# Varying an antibody Fv against an archaeal HxlR-type protein

The target is an HTH hxlR-type domain-containing protein from unclassified Theionarchaea.

Target sequence: MKIQEAFFKMLGSKAAVRILQYLGTEKRVKYRDLQQFVNTHTLNVRIKDLLNHGLIEHHLTREETRREWYELTEKGKKVVELLDKLIETVEY

Starting antibody Fv: VH: QVQLVQSGAEVKKPGASVKVSCKASGYTFTGFYINWVRQAPGQGLEWMGDIEAEDGETQYDKKFQGRVTMTRDTSISTAYMELSRLRSDDTAVYYCARSLTFFGLALGASVWGQGTTVTVSS VL: DIQMTQSPSFLSASVGDRVTITCRASQGIKMDLAWYQQKPEKAPKRLIYAASRLSSGVPSRFSGSGSGTEFTLTISSLQPEDFATYYCQQTYGSTSTFGQGTKLEIK

Here is the predicted structure of the unmutated complex.
Amino acid sequence: MKIQEAFFKMLGSKAAVRILQYLGTEKRVKYRDLQQFVNTHTLNVRIKDLLNHGLIEHHLTREETRREWYELTEKGKKVVELLDKLIETVEY
Amino acid sequence: QVQLVQSGAEVKKPGASVKVSCKASGYTFTGFYINWVRQAPGQGLEWMGDIEAEDGETQYDKKFQGRVTMTRDTSISTAYMELSRLRSDDTAVYYCARSLTFFGLALGASVWGQGTTVTVSS
Amino acid sequence: DIQMTQSPSFLSASVGDRVTITCRASQGIKMDLAWYQQKPEKAPKRLIYAASRLSSGVPSRFSGSGSGTEFTLTISSLQPEDFATYYCQQTYGSTSTFGQGTKLEIK
Repeated sequence: MKIQEAFFKMLGSKAAVRILQYLGTEKRVKYRDLQQFVNTHTLNVRIKDLLNHGLIEHHLTREETRREWYELTEKGKKVVELLDKLIETVEY
Repeated sequence: QVQLVQSGAEVKKPGASVKVSCKASGYTFTGFYINWVRQAPGQGLEWMGDIEAEDGETQYDKKFQGRVTMTRDTSISTAYMELSRLRSDDTAVYYCARSLTFFGLALGASVWGQGTTVTVSS
Repeated sequence: DIQMTQSPSFLSASVGDRVTITCRASQGIKMDLAWYQQKPEKAPKRLIYAASRLSSGVPSRFSGSGSGTEFTLTISSLQPEDFATYYCQQTYGSTSTFGQGTKLEIK
């Protein structure tokens, strides 16, 4: 049960749910926007975890200006929906 | 179904105390916080404090510190708010409201009682 | 102490209008903000939690956004039942604070 246990441990880790819900609303999110939720060390760990679990993806474009951001993957969007349903179930 | 039912209206004189009850049903009482929020006539919502139903730990707004006591009785799924040394400006509707903290996020109050009118007049 | 300031205090709008209400925190509160609707002589009803998440049973015309110190509640197309008073609440601190409220009236 290591993969399922690792996934739920990651969701329960500091700022993981906050970051996911923020990305669920803001679509394109820069690293600096995520720094409001947690210190730099923890943020780097959370971003790595979210990337490794396939919940977020990193985007880079080099047109006129270099742009970097994060978005939810389709799997990440589904996880956010399930988190909303968990909250609904617990509250109602 | 989840429900919070409060005790009935109270009329008090300045200097007295009032104790409002809030009976919970339809959910596991000890899994949530009970908040107390008041609203004076024509005024906005004012958070007074909360209590964690499981362990009885409280947080009070400093405006009420020293005058408010929040308690609960888990055996009957009931929360209480007592306000002492009442003044005429304590005249308000007093609500209890249930809230959840989810993965470190306080979500605000999803379920509210019907309110209890407390009138303080000389 | 975290102060919450809403604007405007009063808002007059017609059915079908897009409406935006703003809430500002005196310090960063991350995304720990809820929005409530209150009709006369009724208890408040939570619309939004965690700044942007819609509560169960709330119509999708309601949306929330923001983080840090600036937050908005948007109603994309006003319905007759949306005329009410709206409150924000910070849920970040060990104690909590409501904004002063915004009364939304039909015109």

Binder residues carry HC (heavy chain) or LC (light chain), and unprefixed residues belong to the target. Numbering is sequential along each chain.

The site is mostly helical. The HC CDR3 loop lies against nonpolar Val17, Leu83, Ile87 and Val90, while the light chain meets Gln21, Thr25, Gln36 and Phe37. Salt bridges join Arg18 to LC Asp32, Asp84 to LC Arg53, and Glu91 to LC Arg46.

All structures and binding effects here are computed predictions, not experimental findings. Each variant is built on, and compared with, the best design so far: the incumbent.

## 1. HC Phe103Thr and HC Leu105Asp

If the binder takes on HC Phe103Thr and HC Leu105Asp, its predicted engagement is severely impaired. In the incumbent, HC Phe103 rests on Leu11, Gly12 and Val17, and HC Leu105 on Arg18. The variant cannot be placed reliably, so lost hydrophobic packing is only a plausible explanation. The starting design stays.

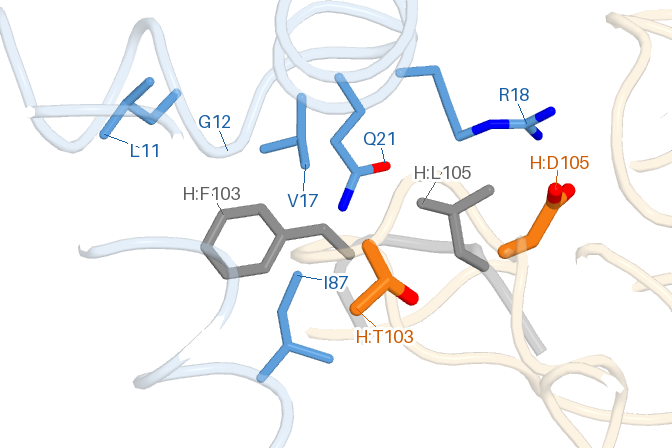
HC Phe103Thr and HC Leu105Asp near Leu11, Val17 and Arg18, with old side chains gray, new ones orange and target residues blue. Only one of the repeated predictions is pictured each time, with dashes for its possible hydrogen bonds; a bond that most other predictions lack is treated as absent in the text.

## 2. HC Ala106Lys and HC Ser110Ala

As for HC Ala106Lys with HC Ser110Ala, the binder is predicted to end up binding better. HC Ala110 keeps the serine's contact with Glu91 and adds Tyr92, whose ring may suit a methyl group. HC 106 has no stable contact either way, and HC Gly104 loses its backbone hydrogen bond to Arg18, so the contacts explain the gain only partly. Both mutations are kept.

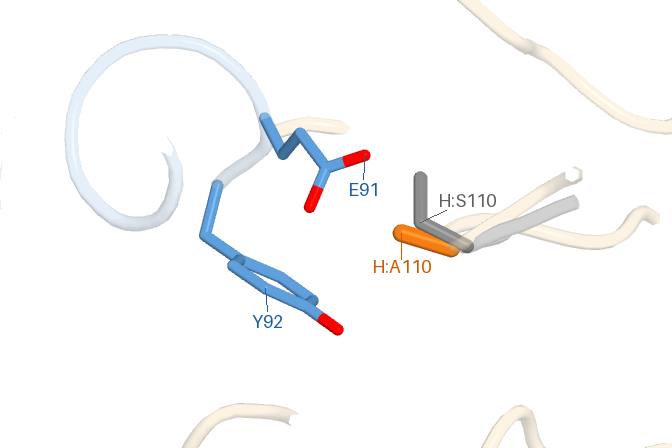
HC Ser110Ala beside Glu91 and Tyr92.

## 3. HC Leu100Asn and HC Phe103Met

As a variant of the incumbent, HC Leu100Asn with HC Phe103Met is a far weaker predicted binder. It replaces a leucine lying on Val90 and Glu91, along with the ring covering Leu11, Gly12 and Val17. No trustworthy binding geometry emerges. An amide and a flexible thioether may cover these surfaces poorly, and both are dropped.

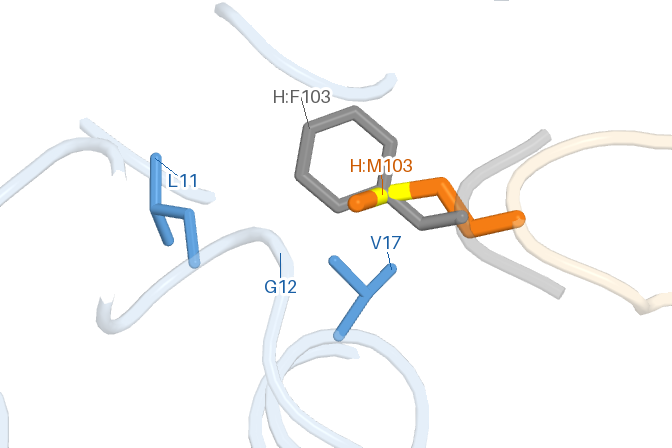
HC Phe103Met near Leu11, Gly12 and Val17.

## 4. HC Leu105Trp and LC Arg53Ser

Where HC Leu105Trp and LC Arg53Ser are made, predicted affinity falls. The tryptophan extends the leucine's Arg18 contact to Val17 and Gln21, but HC Phe103 loses Leu11. The serine hydrogen-bonds to Gln21, giving up the arginine's salt bridge to Asp84. Added bulk, lost charge pairing or both could be responsible, and the incumbent stays.

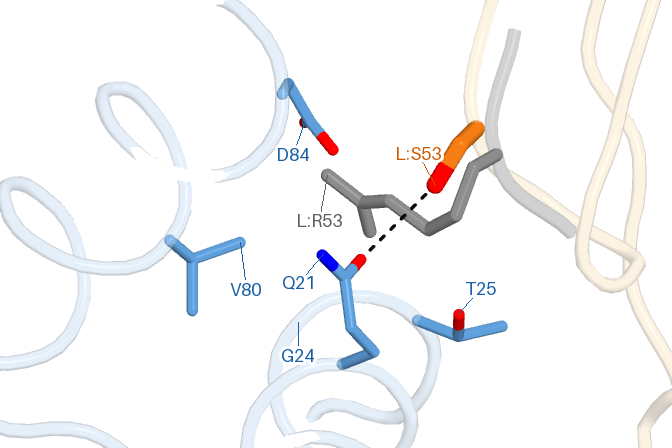
LC Arg53Ser near Gln21, Thr25 and Asp84.

## 5. HC Phe32Ile and HC Leu100Thr

With HC Phe32Ile and HC Leu100Thr, the binder is modelled to hold the target about as firmly. Both positions let go of Val90, while HC Thr100 gains a hydrogen bond to Glu91 and HC Val2 a backbone one to Tyr92. These may offset the lost packing. Neither mutation is adopted.

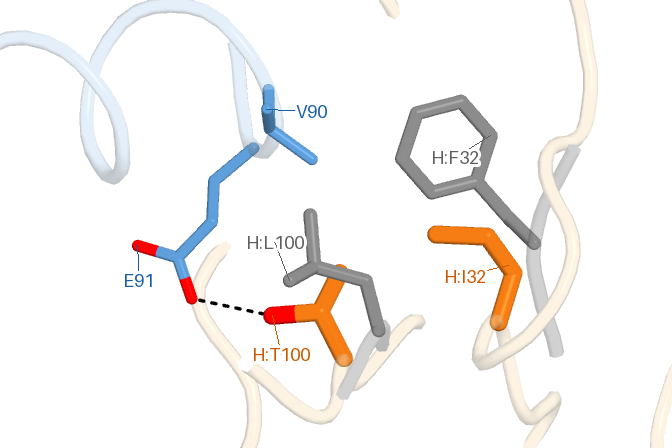
HC Leu100Thr and HC Phe32Ile near Val90 and Glu91.

## 6. LC Ala50His and LC Ser52Asn

LC Ala50His and LC Ser52Asn are evaluated here, and the result is a looser predicted binder than the incumbent. Beforehand, LC Ala50 grazes Gln21 and LC Ser52 hydrogen-bonds to Thr25. The variant's placement is uncertain, though two larger polar side chains may fit awkwardly against this helix. Both are discarded.

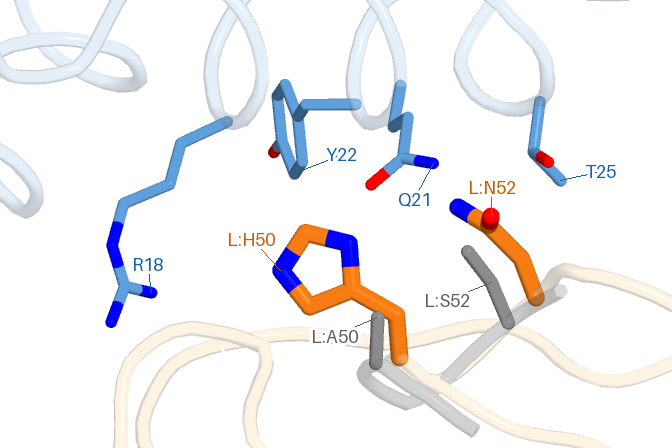
LC Ser52Asn and LC Ala50His near Gln21, Tyr22 and Thr25.

## 7. HC Leu105Glu and HC Leu107Ile

If the binder takes on HC Leu105Glu and HC Leu107Ile, engagement is expected to be roughly preserved. The glutamate lies against Arg18 as the leucine does, without forming a salt bridge. HC 107 goes from packing against Ile87 to brushing it, perhaps balanced by HC Phe103 reaching Leu83. The incumbent stands.

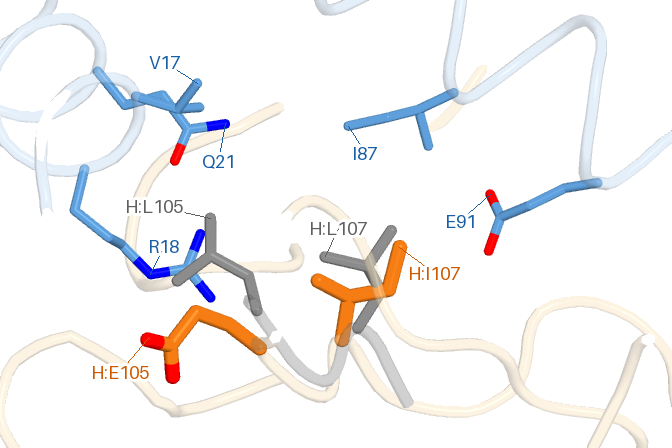
HC Leu107Ile and HC Leu105Glu near Arg18, Ile87 and Glu91.

## 8. HC Gly104Tyr and LC Lys30Met

As for HC Gly104Tyr with LC Lys30Met, the binder ends up with better predicted binding. Where glycine only skims Arg18, HC Tyr104 covers Ser13 and Lys14 and restores the backbone hydrogen bond to Arg18. LC Met30 loses the lysine's hydrogen bond to the Phe37 backbone but still lies against Arg18 and Phe37, now without a positive charge beside the arginine. Either change could help, and both are kept.

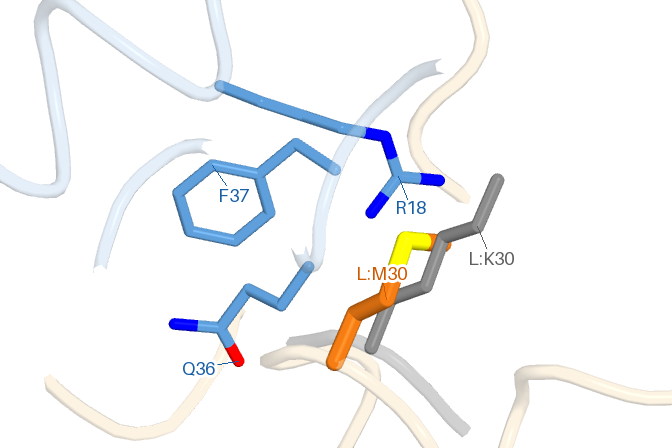
LC Lys30Met beside Arg18, Gln36 and Phe37.

## 9. LC Met31Asn and LC Ser94Asp

The variant carrying LC Met31Asn and LC Ser94Asp is a stronger predicted binder. LC Asn31 retains Phe37 and turns the methionine's packing against Arg18 into a hydrogen bond, a natural role for an amide beside a guanidinium group. LC Ser67 also gains a hydrogen bond to Tyr22. LC 94 has no lasting contact before or after, though its new charge could contribute. Both mutations carry forward.

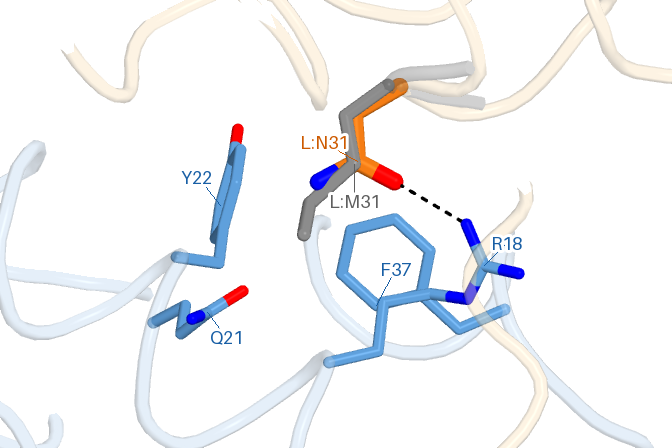
LC Met31Asn near Arg18, Tyr22 and Phe37.

## 10. HC Ala110Gly and LC Met30Phe

Where HC Ala110Gly and LC Met30Phe are made, computed affinity drops sharply. Without its methyl group, HC 110 hardly reaches Glu91 and Tyr92. LC Phe30 keeps Arg18 and Phe37 but loses Gln36, and the hydrogen bond from LC Asn31 to Arg18 disappears, suggesting that the ring disturbs its neighbors. Neither mutation is kept.

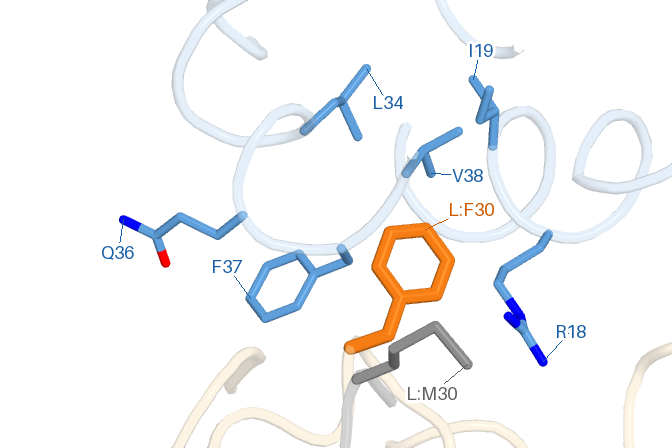
LC Met30Phe near Arg18, Gln36 and Phe37.

## 11. HC Phe103Gly and LC Met30Ile

With HC Phe103Gly and LC Met30Ile, the binder is predicted to hold the target far less firmly. The ring's packing against Leu11, Gly12 and Val17 shrinks to a faint touch on Val17, probably leaving that patch uncovered. LC Ile30 keeps Gln36 and Phe37 but loses Arg18. The incumbent remains.

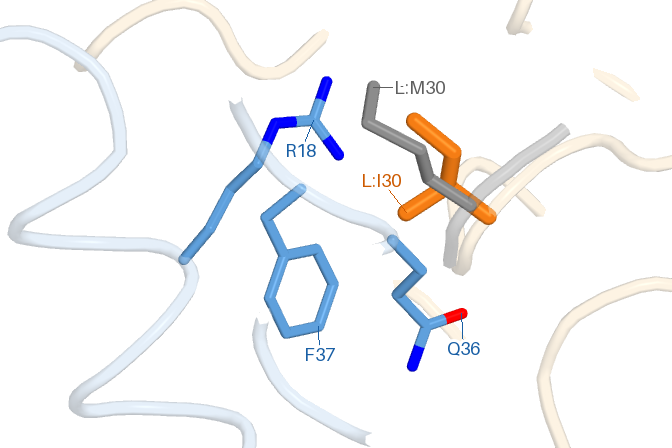
LC Met30Ile near Arg18, Gln36 and Phe37.

## 12. HC Phe102Val and LC Asn31Gln

The pair under evaluation is HC Phe102Val and LC Asn31Gln, and it gives a looser predicted binder. HC Phe102 spans Leu83, Leu86 and Ile87, whereas valine reaches only Ile87. The longer LC Gln31 touches Tyr22 and Phe37 but forfeits the hydrogen bond to Arg18. Side-chain reach may matter at both positions, and the pair is dropped.

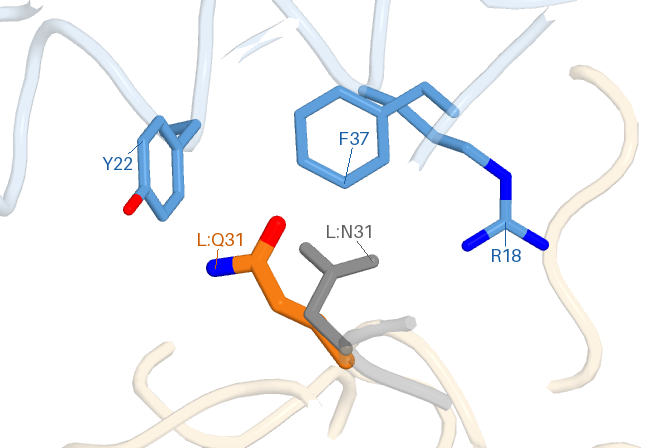
LC Asn31Gln near Arg18, Tyr22 and Phe37.

## 13. HC Leu100Ile and LC Met30Ile

If the binder takes on HC Leu100Ile and LC Met30Ile, its modelled engagement is about the same. HC Ile100 keeps Val90 and Glu91, while LC Ile30 this time retains Arg18 and Phe37 and loses Gln36. This apparent tolerance points to HC Phe103Gly as the likelier liability in variant 11. The incumbent is unchanged.

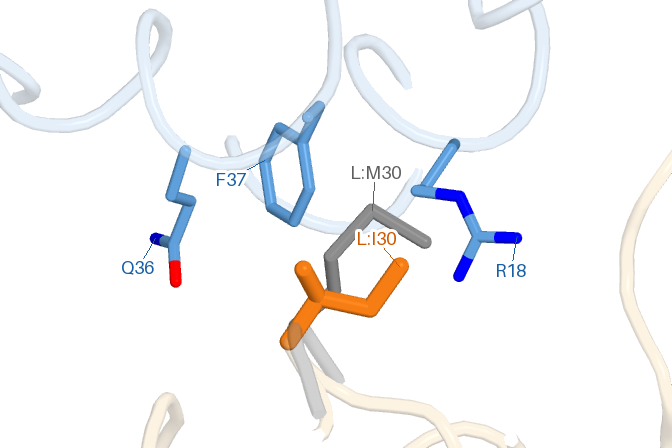
LC Met30Ile beside Arg18, Gln36 and Phe37.

## 14. HC Asp55Asn and LC Ser52Ala

As for HC Asp55Asn with LC Ser52Ala, the binder is expected to bind better. LC Ala52 still sits against Thr25, without the serine's hydrogen bond, and neither residue at HC 55 makes a persistent contact. The contacts do not explain the gain, though that bond appears dispensable. Both mutations join the incumbent.

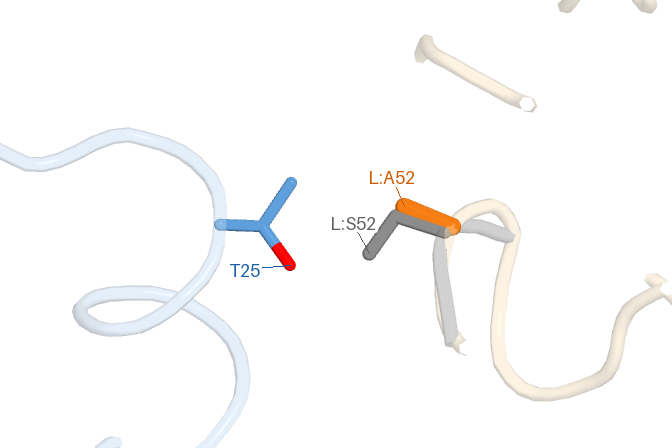
LC Ser52Ala beside Thr25.

## 15. LC Ala50Leu and LC Arg53Ser

As a variant of the incumbent, LC Ala50Leu with LC Arg53Ser is predicted to be about equally effective. The serine hydrogen-bonds to Gln21 but loses the arginine's bonds to Thr25 and Asp84. The leucine settles against Gln21, which alanine scarcely reaches, and may compensate. Neither is adopted.

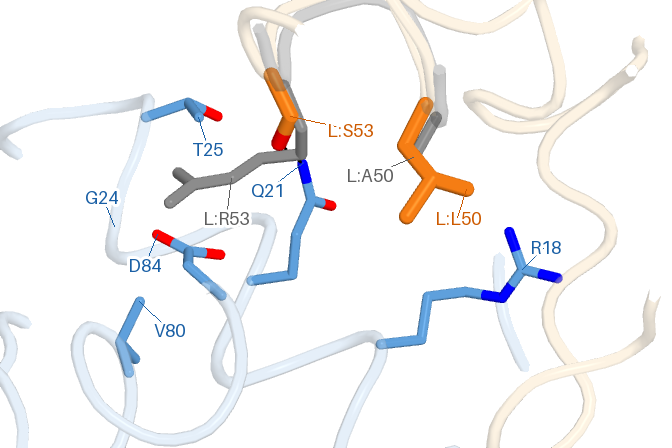
LC Arg53Ser and LC Ala50Leu near Gln21, Thr25 and Asp84.

## 16. LC Met30Ile and LC Asp32Asn

Where LC Met30Ile and LC Asp32Asn are made, predicted affinity falls steeply. LC Ile30 loses contact with Arg18, and the LC Asp32 salt bridge to that arginine becomes a hydrogen bond from a neutral amide. Since variant 13 tolerates the isoleucine, the lost charge is the likelier cause, although it is not tested alone. Both are discarded.

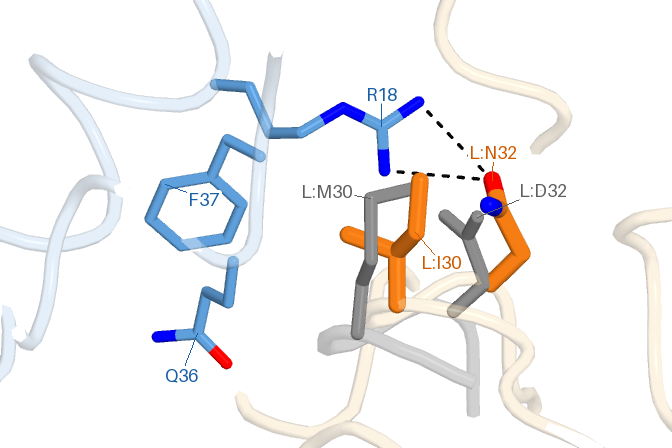
LC Met30Ile and LC Asp32Asn near Arg18, Gln36 and Phe37.

## The final design

The best design combines the mutations of variants 2, 8, 9 and 14. It is predicted to bind far better than the start, with a confidently modelled interface.

Final sequence: VH: QVQLVQSGAEVKKPGASVKVSCKASGYTFTGFYINWVRQAPGQGLEWMGDIEAENGETQYDKKFQGRVTMTRDTSISTAYMELSRLRSDDTAVYYCARSLTFFYLKLGAAVWGQGTTVTVSS VL: DIQMTQSPSFLSASVGDRVTITCRASQGIMNDLAWYQQKPEKAPKRLIYAAARLSSGVPSRFSGSGSGTEFTLTISSLQPEDFATYYCQQTYGDTSTFGQGTKLEIK

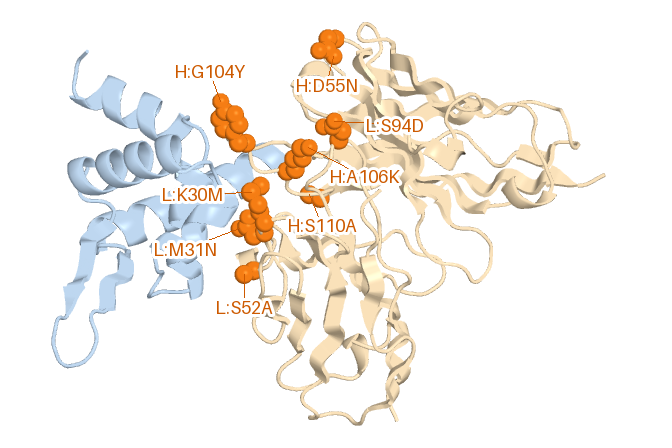
The final complex, with the target pale blue, the binder pale orange and side chains that differ from the start as orange spheres.

## What this target wants

Because the mutations come in pairs, preferences at single positions are inferences. On the nonpolar surface, the predictions favor aromatic side chains: HC Phe102 over Leu83 and Ile87, and HC Phe103 over Gly12 and Val17. HC Tyr104 extends that cover to Ser13 and Lys14.

Around Arg18, they favor a negative charge at LC 32, a short amide at LC 31 and an uncharged, flexible chain at LC 30. Alanine suits HC 110, against Glu91 and Tyr92, and LC 52, against Thr25. There is some latitude elsewhere: threonine or isoleucine at HC 100, glutamate at HC 105, and LC Ser53 alongside LC Leu50 all occur in variants with little predicted change.

The predictions most strongly disfavor variants that remove the HC Phe103 ring, neutralize LC Asp32, or combine HC Gly110 with LC Phe30. They also argue against pairing HC Val102 with LC Gln31, HC Trp105 with LC Ser53, or LC His50 with LC Asn52.